Substitutions in a nanobody designed against an HK97-gp10 family putative phage morphogenesis protein

Target, from Anaerotignum faecicola: MAKLTFTGLDGYIAQLEKLRQSADGITKKALYEGAGVTADEIRSAVEALPTDNDRSAGHYLKGITDEQKAALAKGLGVAPFQSEGDRIDTLVGFTGYSDIQTPKYPQGQPLALIARIAESGTSFSQKTPFVRKALKTAKPKAEAEMKKVFETEIKRTMKG

Starting nanobody, numbered sequentially: QVQLVESGGGLVQAGGSLRLSCAASGIHFILADMAWYRQDPGKQRALVARITLFSSTNYDDSVKGRFTISRDNAKNTVHLQMNSLKPEDTAVYYCNAYVPILDENYWGQGTQVTVSS

Folding the sequences together gives this model.
């Protein structure tokens, strides 16, 4: 699970309050769009994951299987937002189980396990820190999208 | 614009199975709780099954063990696998998307499920 924290919204909220507008609805819309952009970046990072289906003995794995990658793409989730003062947090991650049955996981491999194998690697596999990279790429895009929502809604309110 | 499009309804004999599908567009699907509701004539819609944005599930007691809700966040779809169907399962089934951060609900057009004796 990765924690997403959005800060820096207080200036826009103060501006809306000075205009005697409810900031709550606009803030929620901005967070919705920012989280959507962030989830899109993580989904793109999953799609870009290297795969390696060769399970022959002695082979060093360059990635997870194609089936494991598809399971991650299917199972990406975002937790409900929590707010504390001028901070708003959420968790992004992979919960639940894939349909990929193995002797150790006859009910299906956990998605969190597959994501950890890809992110951190193992003694027998290459790491690809796709979540960390995706979050780094997503932050400025999400902030730009949230800024756009605030500016659009403030402008609309002043005209109407 | 938000669209929820149901498919997979129809007529089936008791004991049979159907798989309902709902395709979502115009929302960030990954941020929505998805659900199936049913509506009987003259009654309010009633929850059948829900799957949260983090894939937690909840079922009405009358369908536990027979129905399974699932979601595919890569395809923006939610499904209801309906097994061991009974005549009392006959209803219009609606796809619902609830976006918790917005506190907004969206609804599909409904799909008829008819279970004959």
């Amino acid at each position: 699970m990765a924690k997403l924290t959005f800060t820096g919204l207080d200036g826009y909220i103060a501006q809306l309050e000075k205009l005697r507008q409810s900031a709550d609805g606009i803030t929620k819309k901005a967070l919705y769009e920012g989280a959507g952009v962030t989830a899109d970046e993580i989904r793109s990072a999953v799609e870009a994951l290297p795969t390696d289906n060769d399970r022959s003995a002695g082979h060093y794995l360059k990635g997870i299987t194609d089936e494991q990658k598809a399971a991650l793409a299917k199972g990406l989730g975002v937790a409900p937002f929590q707010s504390e003062g001028d901070r708003i947090d959420t968790l992004v991650g992979f919960t639940g189980y894939s349909d990929i049955q193995t002797p150790k996981y006859p009910q299906g491999q956990p998605l969190a396990l597959i994501a950890r194998i890809a992110e951190s690697g193992t003694s027998f596999s290459q790491k690809t820190p796709f979540v960390r990279k995706a979050l780094k790429t997503a932050k400025p895009k999400a902030e730009a999208e949230m800024k756009k929502v605030f500016e659009t809604e403030i402008k609309r309110t002043m005209k109407g | 614009q938000v669209q929820l499009v149901e498919s997979g309804g129809g007529l089936v004999q008791a004991g049979g199975s159907l798989r309902l599908s709902c395709a979502a567009s115009g929302i960030h699907f990954i941020l929505a709780d998805m659900a199936w509701y049913r509506q009987d004539p003259g009654k309010q819609r009633a929850l059948v099954a829900r799957i949260t944005l983090f894939s937690s599930t909840n079922y009405d007691d009358s369908v536990k063990g027979r129905f399974t809700i699932s979601r595919d966040n890569a395809k923006n779809t939610v499904h209801l696998q309906m097994n061991s169907l009974k005549p009392e399962d006959t209803a219009v089934y609606y796809c619902n998307a609830y976006v918790p951060i917005l506190d907004e609900n969206y609804w599909g057009q409904g799909t008829q499920v008819t279970v004959s004796s």

All structures and effects on binding described here come from computation, not experiment.

The first mutant, Ile27Leu/Ile30Val/Ile101Val/Leu102Glu, is predicted to fall far short of the starting design, which serves as the template. In the template, Ile27 only grazes target Tyr32, Ile30 rests on target Ala39 and Leu76 to Val78, and Ile101 and Leu102 in CDR3 cover a patch around target Lys28 and Tyr32. The mutant has no reliable pose, but two shortened side chains and a new charge may weaken this packing.

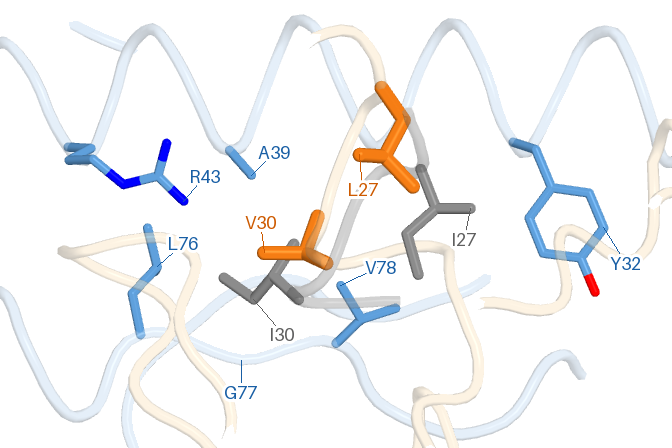
Ile30Val and Ile27Leu near target Tyr32, Ala39 and Val78, with old side chains gray, new ones orange and target residues blue. The close-ups each come from a single predicted structure, whose polar contacts are dashed; the text follows the consensus of the predictions, so the two can differ.

Carrying Phe54Ser/Leu102Asn, the binder is expected to attach much less firmly. Small polar groups replace Phe54 of CDR2, which lies on target Val78 and Ala79, and Leu102, which lies on target Lys28, Lys29 and Tyr32. No dependable complex emerges, and either loss could be responsible.

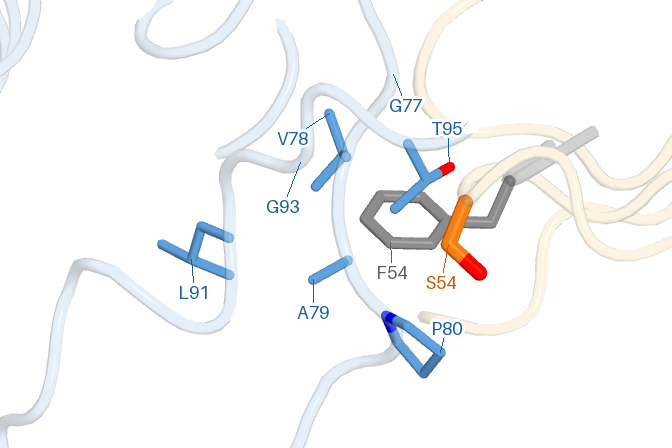
Phe54Ser beside target Val78, Ala79 and Pro80.

Relative to the template, Leu31Phe/Leu53Phe/Phe54Arg/Leu102Tyr shows a large loss of predicted affinity. Binder Leu31 normally meets target Tyr32, Ala35 and Val78, and binder residues 53 and 54 also touch Val78. Two new rings and a charge may be too much for this nonpolar spot, though the pose is uncertain and Leu102 changes too.

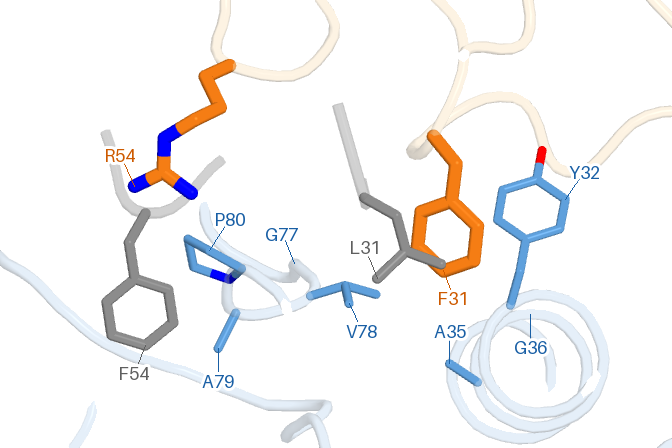
Leu31Phe and Phe54Arg near target Tyr32, Ala35 and Val78.

His28Arg/Ile101Phe appears in the model to disfavor binding. His28 in CDR1 packs against target Tyr32 and Gly36 and hydrogen-bonds to target Glu33. Arginine keeps the packing and a backbone bond to Tyr32, forms salt bridges with target Glu33 and Asp40, and bonds to the Gly36 backbone. Phe101 trades target Lys28 for Pro80. These contacts do not explain the decline, although exposed salt bridges often repay little of the cost of shedding water.

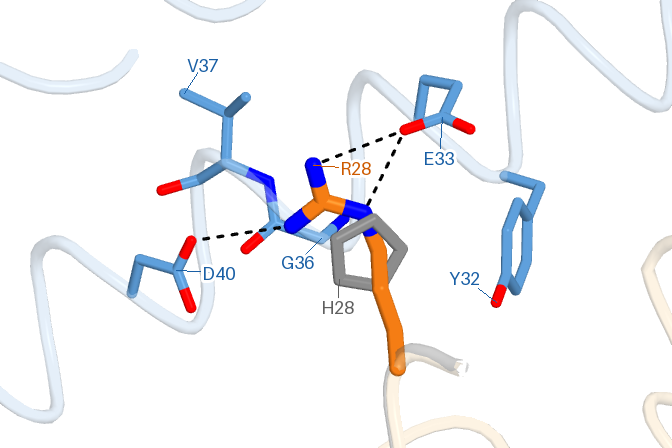
His28Arg near target Tyr32, Glu33 and Asp40.

With Ile30Val/Val99Leu/Ile101Ala/Leu102Tyr in place, predicted binding is far worse, and no pose can be trusted. Binder residues 99, 101 and 102 all flank target Tyr32 in the template. Alanine probably cannot replace the reach of Ile101 toward target Leu31 and Phe81, but its effect is not isolated.

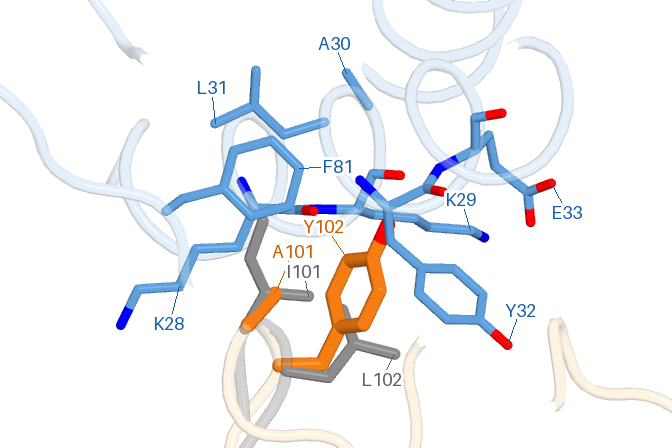
Ile101Ala and Leu102Tyr near target Lys28, Tyr32 and Phe81, with the mutant laid onto the template's pose.

The Leu31Tyr/Phe54Tyr/Val99Ile/Ile101Phe mutant is predicted to outperform the template and replaces it. Tyr31 keeps the leucine's contacts and adds target Phe81. Phe101 also meets Phe81, retaining target Lys28 and Leu31 while leaving Tyr32, on which Ile99 stays. Tyr54 shifts from target Val78 toward Pro80, and binder Ile30 loses target Leu76 and Gly77. Two rings converging on Phe81 could explain the gain, though credit cannot be divided among the substitutions.

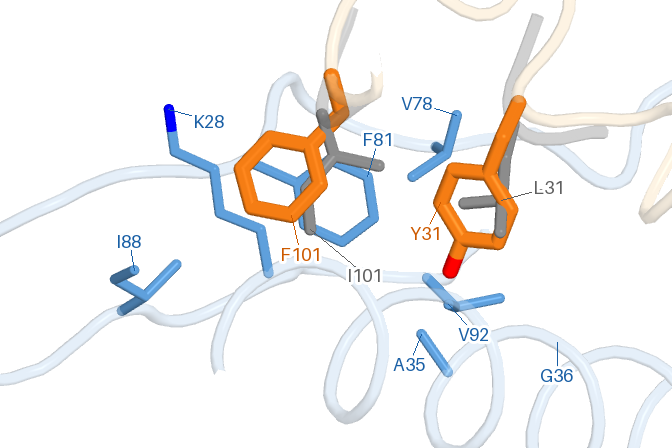
Leu31Tyr and Ile101Phe near target Lys28, Val78 and Phe81.

Carrying His28Phe/Leu102Trp, the binder is expected to hold the target far less firmly, with no credible pose. Phenylalanine cannot make the histidine's side-chain hydrogen bond to target Glu33, and tryptophan may be too bulky for the leucine's place against target Lys28, Lys29 and Tyr32.

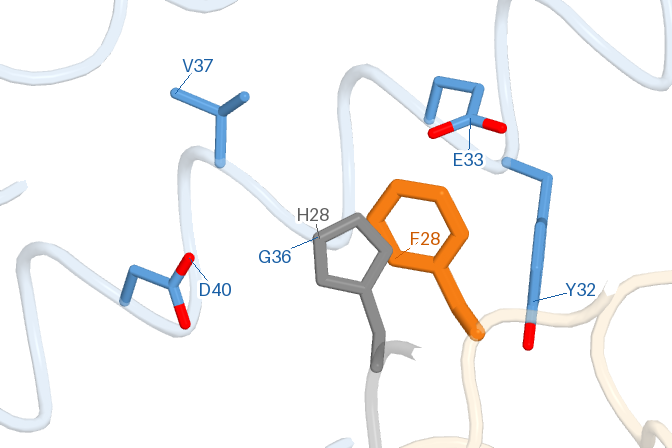
His28Phe beside target Tyr32, Glu33 and Gly36.

Compared with the template, Leu53Asp/Phe101Tyr loses predicted affinity. Asp53 still packs on target Val78 and adds a backbone hydrogen bond to it, but brings a charge to a nonpolar surface. Tyr101 keeps target Leu31 while exchanging Lys28 and Phe81 for Arg20, Tyr32 and Ala35, and binder Leu102 also loses Lys28. This CDR3 rearrangement may outweigh the contacts that binder residues 30 and 31 gain.

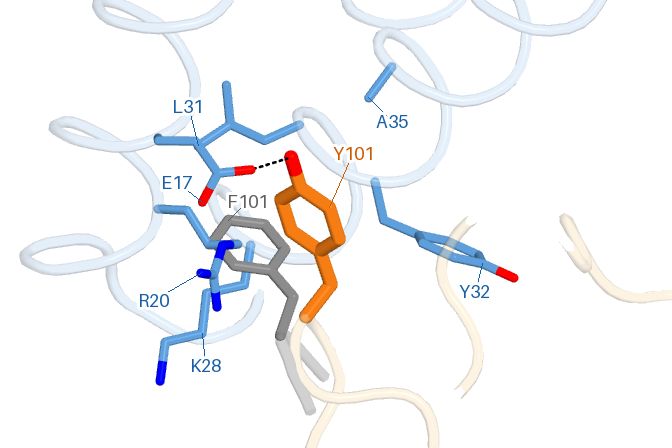
Phe101Tyr near target Arg20, Lys28, Leu31 and Tyr32, with the template laid onto the mutant's pose.

Ile30Leu/Asn58Ile appears in the model to favor binding and becomes the template. Leu30 stays on target Val78 and exchanges Ala39 for Leu76. Hydrogen bonds also form from binder Tyr31 to target Thr90 and from framework Asn76 to target Arg43. Residue 58 makes no lasting contact in either form, so a better seating of CDR1 is the likelier explanation, although an indirect effect of Ile58 is possible.

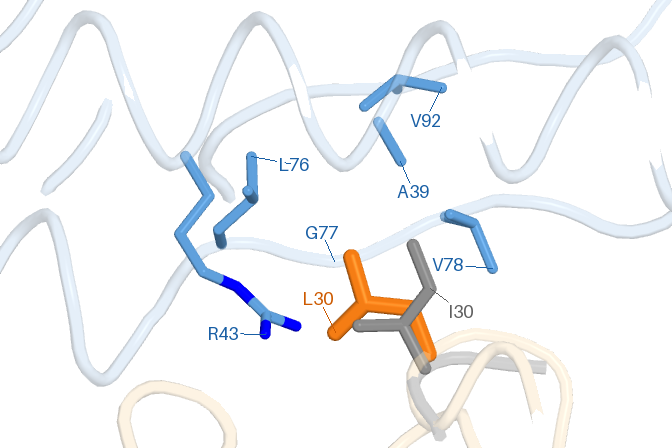
Ile30Leu near target Ala39, Leu76 and Val78.

With His28Arg/Leu30Ile, the binder is predicted to bind less well. Arg28 again pairs with target Glu33 and Asp40, but Ile30 touches only target Val78, and the bond from binder Asn76 to target Arg43 disappears. New contacts from binder Leu53 and Tyr54 to Val78 apparently do not compensate. Arg28 has now accompanied two declines, though never as the sole change.

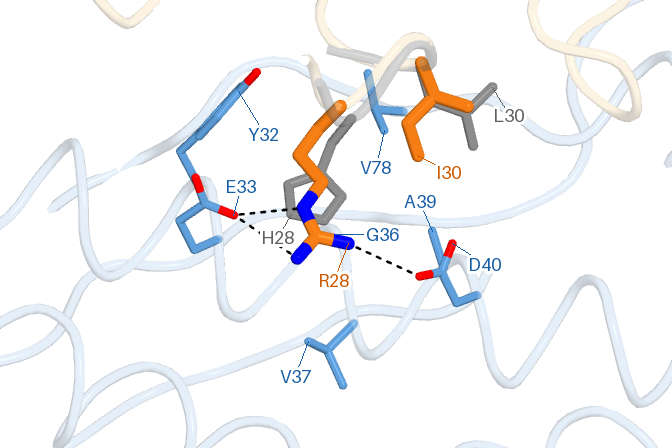
His28Arg and Leu30Ile near target Glu33, Asp40 and Val78.

The Leu30Phe/Tyr31Gln/Phe101Asp/Leu102Tyr mutant is predicted to underperform the template by a wide margin, and its pose is unresolved. Residue 30 grows beside target Leu76 and Val78, while both rings that meet target Phe81 give way to polar groups. Their loss is a plausible cause, as is the replacement of Leu102.

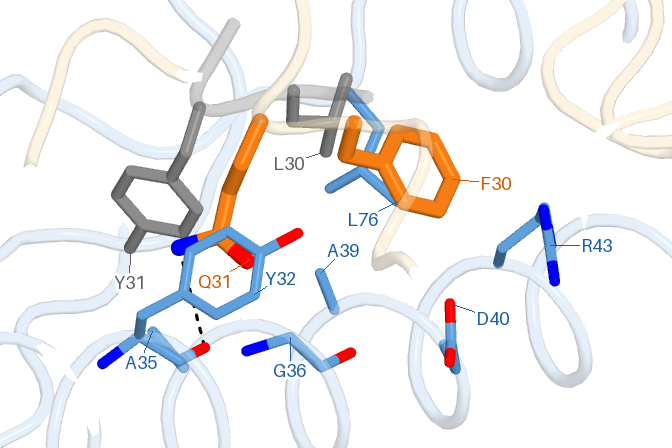
Tyr31Gln and Leu30Phe near target Tyr32, Ala35, Ala39 and Leu76.

Carrying Leu30Asn/Tyr31Lys/Leu53Phe/Phe101Trp, the binder is expected to attach far more weakly, without a well-defined pose. Residues 53 and 101 grow, the former from only a glancing contact with target Val78. Probably more damaging are an amide and a charge at binder positions 30 and 31, which face largely nonpolar target residues such as Leu76, Val78 and Phe81.

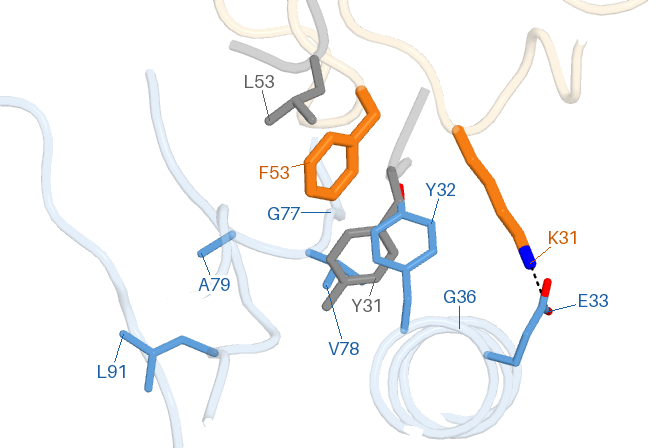
Tyr31Lys and Leu53Phe near target Tyr32, Gly36 and Val78.

Against the template, Phe101Gly/Leu102His shows a steep drop in predicted affinity. Glycine removes the ring that lies on target Lys28, Leu31 and Phe81 and may loosen CDR3, while histidine makes the neighboring contact with target Tyr32 more polar. No reliable pose is available to test this reading.

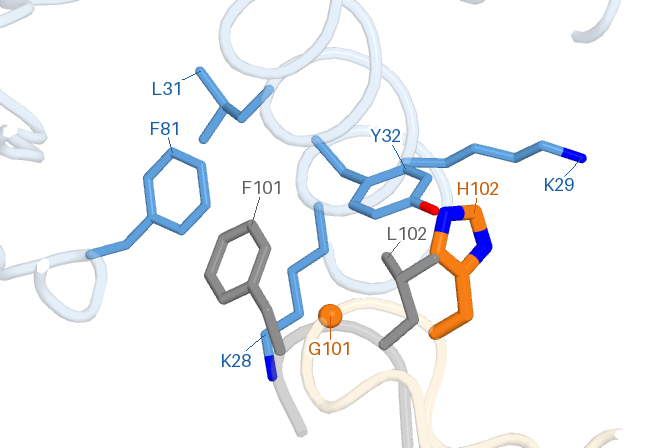
Phe101Gly and Leu102His near target Lys28, Tyr32 and Phe81, with the mutant laid onto the template's pose.

Leu30Phe/Tyr54Ser appears in the model to strengthen binding and is carried forward. Phe30 keeps target Leu76 and Val78 and adds Ala39, Arg43 and Gly77, spanning helix and loop, while binder Tyr31 gains target Gly36. Ser54 scarcely reaches target Pro80, on which the tyrosine rested, so fuller packing at position 30 probably drives the gain. Both Phe30 and Ser54 appeared earlier in poorly performing mutants, which suggests that their companion substitutions, in each case including one at Leu102, were at fault.

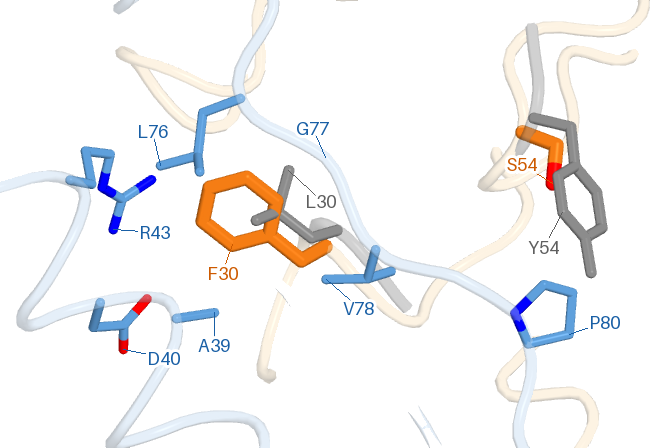
Leu30Phe and Tyr54Ser near target Ala39, Arg43, Val78 and Pro80.

With Phe30Tyr/Tyr31Thr/Leu53Ile/Leu102Tyr in place, predicted binding is much poorer and the pose is uncertain. Tyr30 adds a hydroxyl to a well-packed ring, and Thr31 is probably too short to span target Tyr32, Phe81 and Thr90 as tyrosine does. The contacts of Leu53 with target Pro80 and of Leu102 with target Lys28 and Tyr32 are altered as well, so no single cause can be assigned.

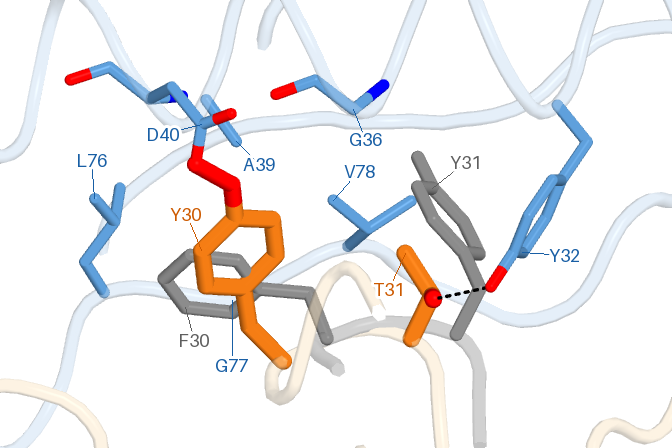
Phe30Tyr and Tyr31Thr near target Tyr32, Ala39 and Val78.

The best design overall carries Ile30Phe/Leu31Tyr/Phe54Ser/Asn58Ile/Val99Ile/Ile101Phe. It has a confidently modelled interface and is predicted to bind far better than the starting nanobody.

Final sequence: QVQLVESGGGLVQAGGSLRLSCAASGIHFFYADMAWYRQDPGKQRALVARITLSSSTIYDDSVKGRFTISRDNAKNTVHLQMNSLKPEDTAVYYCNAYIPFLDENYWGQGTQVTVSS

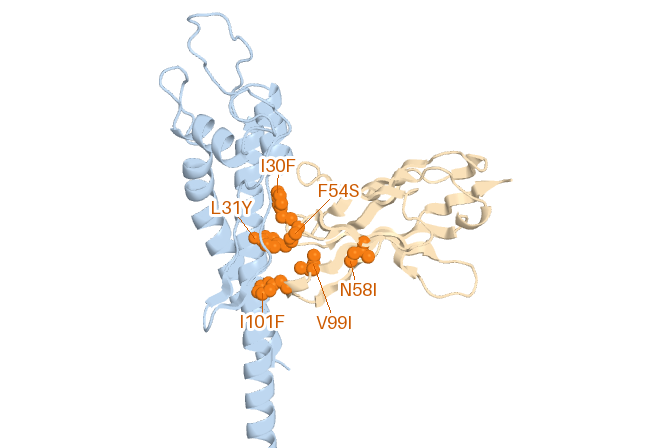
The final complex, with the target pale blue, the binder pale orange and side chains that differ from the start shown as orange spheres.

The predictions favor a mostly hydrophobic interface carried by CDR1 and CDR3. Binder position 30 suits phenylalanine, which fills the space between target Ala39, Arg43 and Leu76 to Val78. Position 31 suits tyrosine, which packs from target Tyr32 to Phe81 and hydrogen-bonds to Thr90. Phenylalanine at 101 covers target Lys28, Leu31, Phe81 and Ile88, while aliphatic side chains at 99 and 102 flank target Tyr32. Polar contacts come from binder His28 to target Tyr32 and Glu33, and from framework Asn73 and Asn76 to target Arg43. In CDR2, Leu53 rests on target Pro80, and position 54 can be small.

The predictions argue against small or charged side chains at binder positions 30, 31 and 101, and against exchanging His28 for the sake of extra salt bridges. They also favor keeping Leu102, since every mutant that replaces it loses a reliable pose. Because no substitution is tested alone, these preferences remain inferences from combinations.